# Fitting a nanobody to the RCK domain of BF1818

The target is the RCK C-terminal domain of BF1818, an uncharacterized Bacteroides fragilis transporter: KEDIDWNAIDSQLISQRIVVTRPELNGKKLGALRLRNHYGINISRVYRSGVQLLATPELTLQLGDRLTVVGEAAAIQNVEKVLGN

The starting binder is a 122-residue nanobody: QLQLVESGGGLVQAGGSLRLSCTASGFTYRMGWFRQGPGKEREFVASINWSGGSIYYADSVKGRFTISRDNAKNTLYLQMNSLKSEDTAVYYCATPRLVIYGTIVRLGDTYWGKGTRVTVSS

Predicted complex (target, then binder):
């Protein structure tokens, strides 16, 4: 199948790191936050104590986790309020 | 692996309407519809970003087709009105893979559905 240059079809996605700082998130599963469906963002990476963890729905979050978040800028701003920064 | 499944194709008389659906198995940002008519190359039909704020149509379908999406259902739609015989094609749902370079996100290789056939009769 031929490649399509999607970048010629304008789209503004960015990637930003957000630190988990809200105490109530400690121990919650990443999937339970439903970030994709509620905020239109995706978590591409999770770092904990310098180690990269798989960003699966079953990952149990801890305070201090650094999440690499992909989405439109406005969506990322909304997610920052949920995660703490 | 991300999967895209189209549905809603069929036989319809010219001047009629049809609505196509495409369900994605996971999160998508920009999605689009493409089509391939008999003996022709695949061509762009329409695309939409996640929020619906950025929509593009091929000139041949402007005013007749409407792209939309339901993000809660991971579903893309194409409402096709005022159908013409030249709209006869296999319609494909598509979305690009994301490529991340630090804070920069580019759109890369395309994930394709298997297609749904639309036939417009006179």
């Amino acid at each position: 199948k031929e490649d399509i240059d999607w970048n010629a079809i304008d789209s503004q996605l960015i990637s930003q790191r957000i630190v988990v700082t809200r105490p109530e998130l400690n121990g919650k599963k990443l999937g339970a936050l439903r970030l994709r469906n509620h905020y239109g963002i995706n978590i591409s990476r999770v770092y904990r104590s310098g180690v990269q963890l798989l960003a699966t729905p079953e990952l149990t979050l801890q305070l201090g986790d650094r999440l690499t978040v992909v989405g439109e800028a406005a969506a990322i701003q909304n997610v920052e309020k949920v995660l703490g920064n | 692996q991300l999967q895209l499944v189209e549905s809603g194709g069929g036989l319809v008389q010219a001047g009629g309407s049809l609505r196509l659906s495409c369900t994605a198995s996971g999160f998508t940002y920009r999605m689009g519809w493409f089509r391939q008519g008999p003996g022709k190359e695949r061509e762009f039909v329409a695309s939409i970003n996640w929020s619906g704020g950025s929509i593009y149509y091929a000139d041949s379908v402007k005013g007749r087709f409407t792209i939309s999406r339901d993000n809660a259902k991971n579903t893309l739609y194409l409402q096709m009105n005022s159908l013409k015989s030249e709209d006869t094609a296999v319609y494909y749902c598509a979305t690009p893979r994301l490529v991340i370079y630090g804070t920069i996100v580019r759109l890369g290789d395309t994930y394709w559905g298997k297609g749904t056939r639309v036939t417009v009769s006179s």

On the target, the site runs from a helix bearing W6, N7 and I9, past the acidic D10, to a strand surface around S15, R45 and V70. E72 lies in a loop, and another helix contributes R36 and Y39. Numbering is sequential along each chain, with no antibody scheme applied. Every structure and outcome here comes from computation, not measurement.

## Around target N7 and L13

The first candidate, L107Y, ranks higher than the starting nanobody. Leucine rests against target W6 and N7, with a backbone hydrogen bond to N7. Tyrosine keeps all of this, reaches target L13 and D10, and hydrogen-bonds to D10. Its larger ring probably covers the patch better, although a few contacts loosen elsewhere. This design becomes the parent, the base for further swaps.

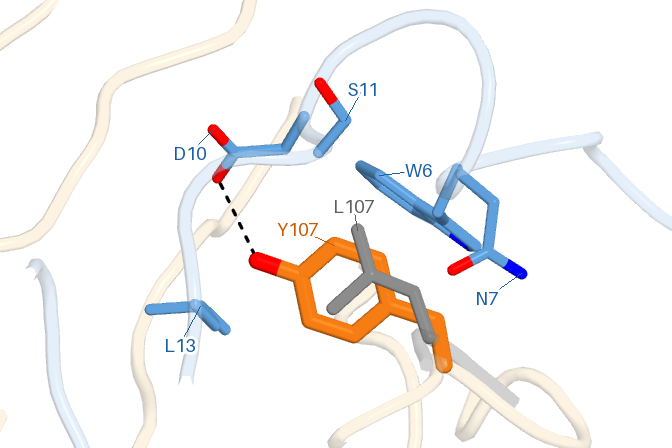
L107Y, with the old side chain in gray, the new one in orange, and target W6, N7, D10, S11 and L13 in blue. Here and below, any dashes link polar atoms that lie close in one sampled model; some don't hold up in repeat predictions, and the text doesn't count them.

Together, G53S, L98A and G108S are expected to help, and all are kept. Binder S53 only grazes target E72, position 98 remains marginal beside target L13, and position 108 has no lasting contact before or after. Elsewhere, binder W50 gains a backbone hydrogen bond to target E72 and contact with Y39, while binder Y107 lets go of D10. The benefit may be indirect, and no single swap can claim it.

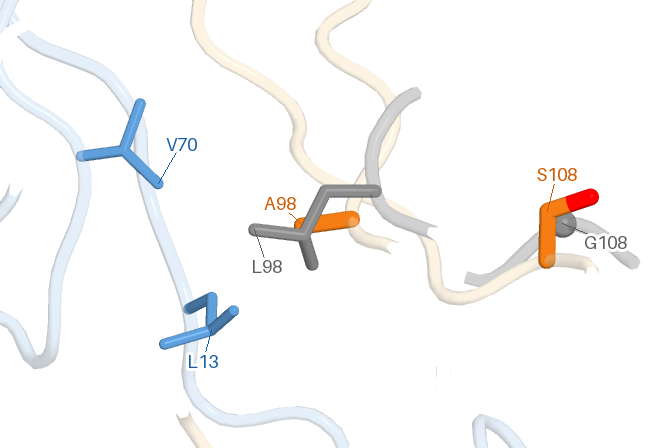
L98A and G108S, shown with target L13 and V70.

## The target's acidic loop residues, D10 and E72

N49S ranks lower, so the parent stays. Asparagine lies against target E72 and hydrogen-bonds to it, whereas serine only brushes E72 and D10. Serine can donate a hydrogen bond too, but it is probably too short to bridge this gap.

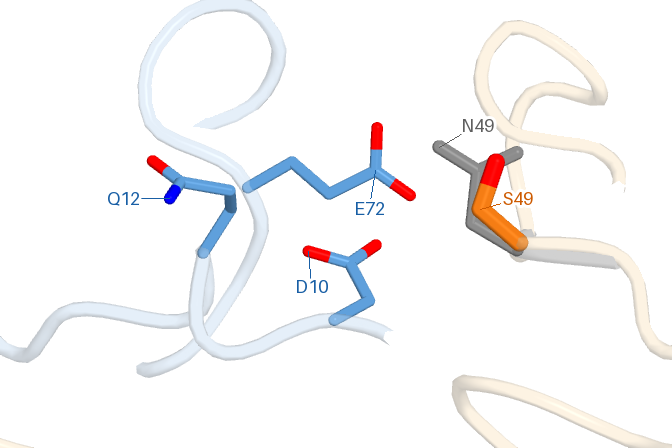
N49S beside target D10, Q12 and E72.

Combining R30Y, N49Y and Y107T gives a candidate that ranks far lower. Both new tyrosines find hydrogen bonds, Y30 with target Q12 and E72, and Y49 with the backbone of target G40 and E72. However, the salt bridge from binder R30 to target D10 disappears, and T107 gives up nearly all the contacts of the ring it replaces. The new bonds apparently cannot repay those losses.

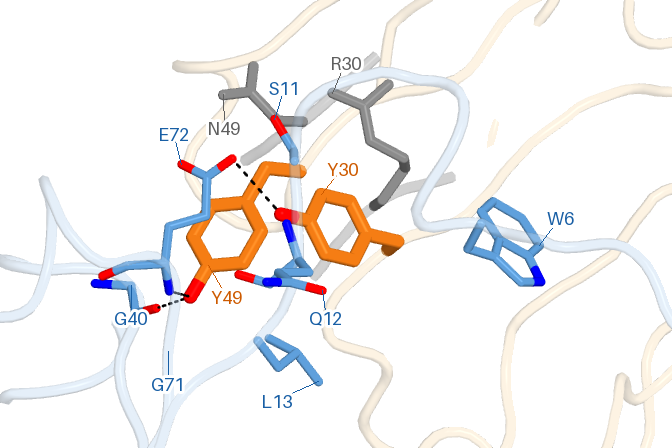
R30Y and N49Y among target W6, Q12, L13, G40 and E72.

The set N49S, A98L and Y107L is expected to hurt badly. The nanobody cannot be placed reliably on the target, so there are no new contacts to read. In the parent, N49 bonds to target E72, A98 skims L13, and Y107 covers W6, N7 and L13. The earlier single swaps suggest that the changes at 49 and 107 both contribute.

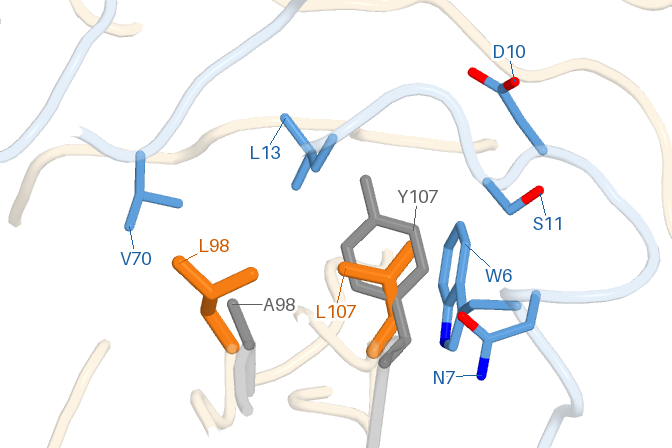
Y107L and A98L, with target W6, N7, D10, L13 and V70.

## Beside target W6

T110I ranks about level with the parent and is not adopted. Threonine both touches target W6 and hydrogen-bonds to it, while isoleucine keeps only the nonpolar contact. Either that bond matters little, or the return of binder Y107's bond to target D10 offsets it.

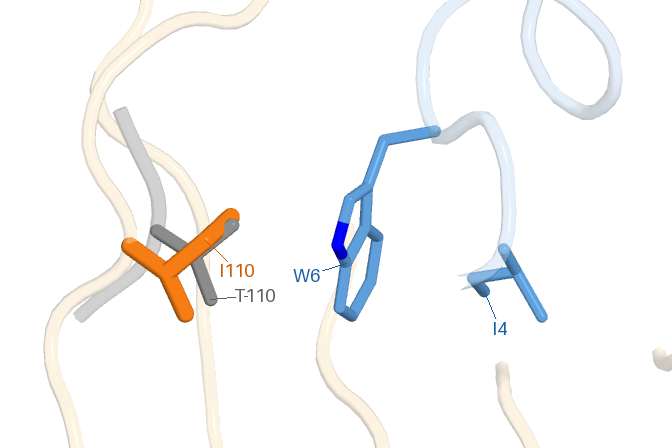
T110I next to target I4 and W6.

With M31I, the ranking hardly moves, and methionine stays. Both hydrophobic side chains sit at the fringe of target W6, which may explain the indifference. The salt bridge between binder R30 and target D10 also drops out, so it does not appear indispensable.

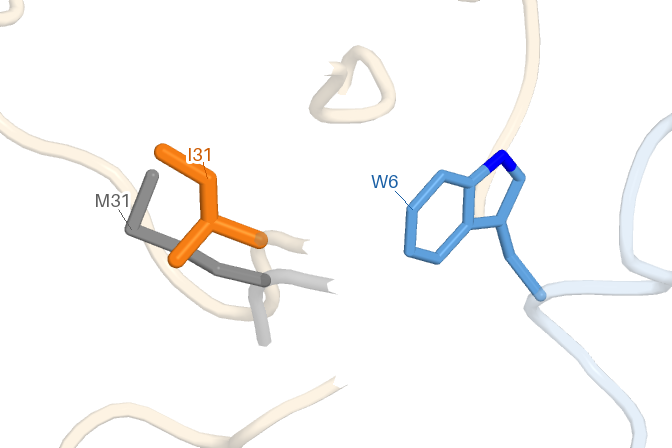
M31I and target W6.

## The strand surface at target S15 and V70

A candidate carrying S51K, I100L and R106N ranks far below the parent. Binder S51 holds target E72 through both backbone and side-chain hydrogen bonds. Lysine, despite a charge that should suit glutamate, makes neither and merely grazes target N78. L100 keeps the contact with target V70 and adds S15, while N106 largely withdraws from target N7. The lost E72 bonds are a plausible cause, though the swaps cannot be separated.

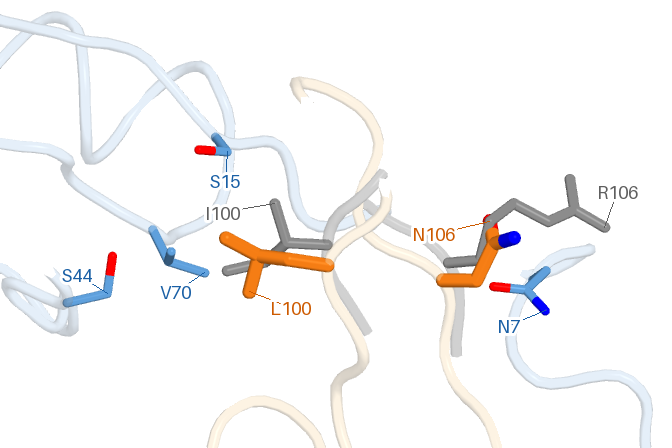
I100L and R106N, with target N7, S15, S44 and V70.

S53G, I100E and T103G are expected to help slightly, and this candidate becomes the parent. Where isoleucine simply leans on target V70, glutamate keeps that contact, hydrogen-bonds to S15 and forms a salt bridge with R45. G103 loses threonine's backbone pairing with target S15, and G53 gives up a faint touch on E72. Binder Y29 also gains bonds to the backbone of target N42 and V70. The charge pairing is chemically attractive, but the small gain belongs to the whole set.

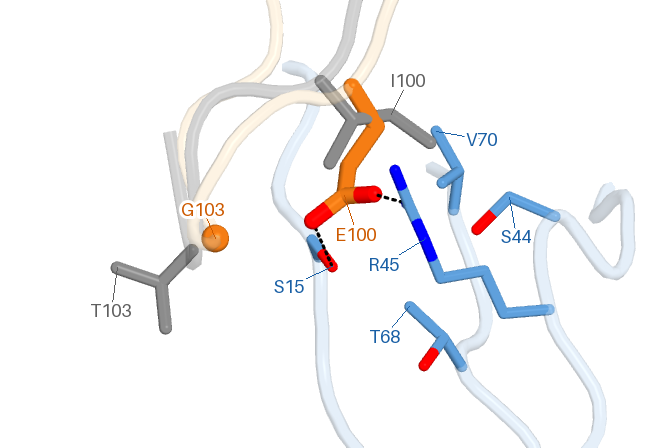
I100E and T103G by target S15, S44, R45, T68 and V70.

## The target's W6 helix and nearby loops

R106H, Y107Q and T110I leave the ranking essentially unchanged and are not kept. Position 106 goes from a glancing contact with target N7 to nothing steady, and I110 again lacks the bond to W6. Q107 trades tyrosine's hold on target W6 and N7 for hydrogen bonds to D10 and the S11 backbone, while still touching L13. A long polar side chain may be another way to occupy this patch.

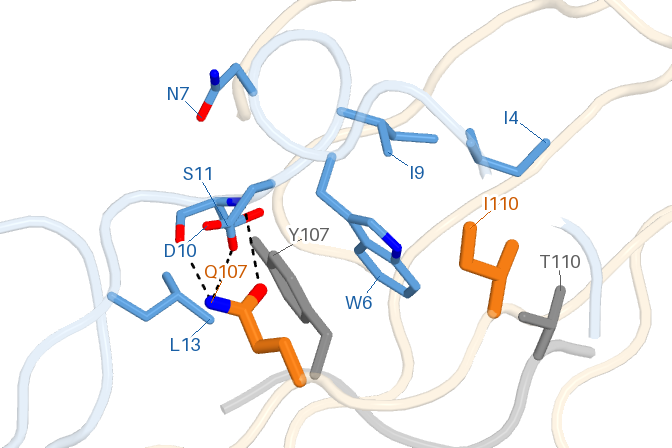
Y107Q and T110I, with target W6, N7, D10, S11 and L13.

On its own, Y107P is expected to hurt. Proline still sits against target W6 and N7, but loses the contact with L13 and the backbone hydrogen bond to N7. Its short ring restricts the backbone and leaves no amide hydrogen to donate, which could account for both losses.

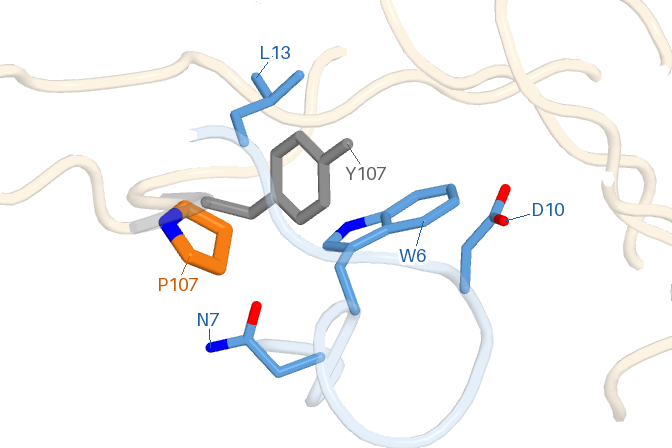
Y107P near target W6, N7, D10 and L13.

A94F ranks alongside the parent, which keeps its alanine. Both side chains contact target W6, but with phenylalanine present, binder F34 no longer does. The added ring may just exchange one contact for another.

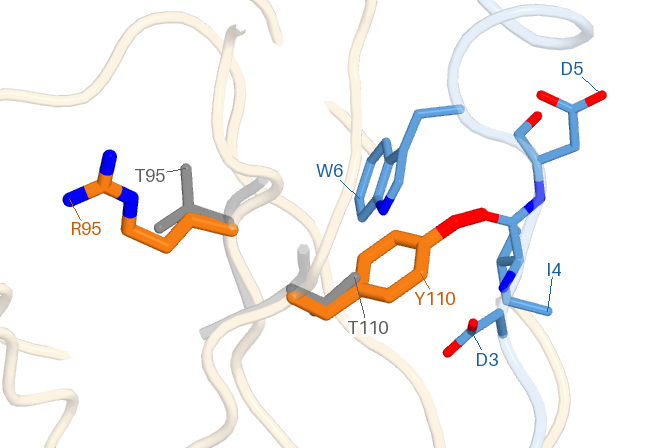
A94F beside target W6.

Making T95R, Y101E and T110Y together is expected to hurt considerably, and the candidate yields no trustworthy binding arrangement. In the parent, T95 brushes target W6, T110 bonds to it, and Y101 has no stable partner. Two bulky replacements might crowd W6, but there are no contacts to confirm it.

That candidate is set aside.

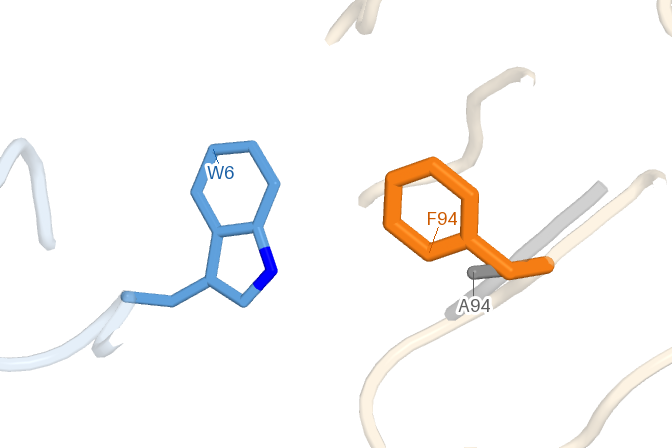
A94F with target W6.

M31Y, N49H and Y56I rank far lower as a group. Position 31 still only skims target W6, and position 56 still meets I9. The clearest change is at 49, where histidine loses asparagine's hydrogen bond to target E72. Binder Y29 also loses its bonds to the backbone of target N42 and V70, suggesting a wider disturbance.

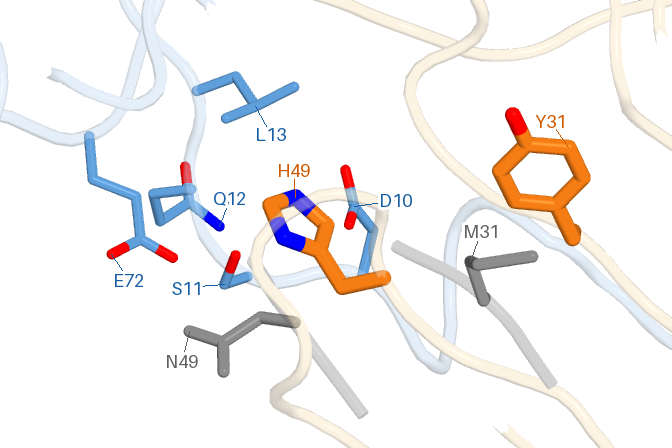
N49H and M31Y, with target D10, S11, Q12, L13 and E72.

## What the target wants

The best design carries L98A, I100E, T103G, Y107 in place of leucine, and G108S. It ranks far higher than the start, and its interface is predicted with moderate confidence.

Its sequence is: QLQLVESGGGLVQAGGSLRLSCTASGFTYRMGWFRQGPGKEREFVASINWSGGSIYYADSVKGRFTISRDNAKNTLYLQMNSLKSEDTAVYYCATPRAVEYGGIVRYSDTYWGKGTRVTVSS

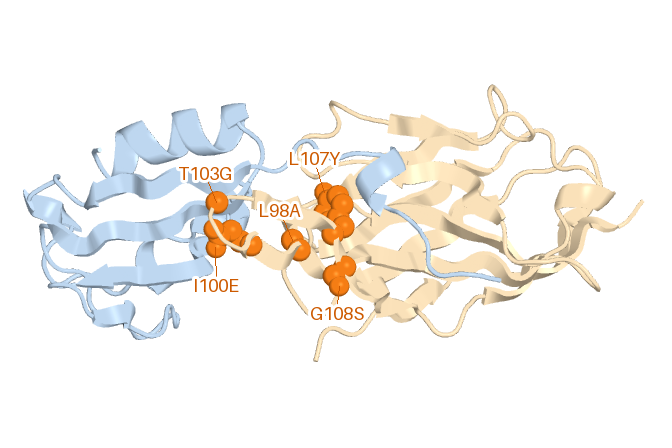
The final complex, with the target in pale blue, the binder in pale orange, and side chains that differ from the start as orange spheres.

The predictions favor a binder that surrounds target I4, W6 and I9 with largely nonpolar surface, supplied here by F34, F44, Y56, A94, P96, T110 and W112. At binder position 107, they prefer tyrosine, which spans target W6, N7 and L13, to leucine or proline. Glutamine is tolerated there in one combination.

Near target E72, they favor compact hydrogen-bonding residues: asparagine at binder position 49 and, less certainly, serine at 51. Binder F27 and W50 cover the area around target G40, while binder Y29 and V105 cover L13 and V70. A glutamate at 100 appears to suit target S15 and R45, though the evidence is a slight, shared gain.

The changes to avoid are replacing N49, which ranks lower in every candidate that tries it, and putting a short side chain at 107. Extra bulk at binder positions 31, 94, 95 or 110 brings no predicted benefit.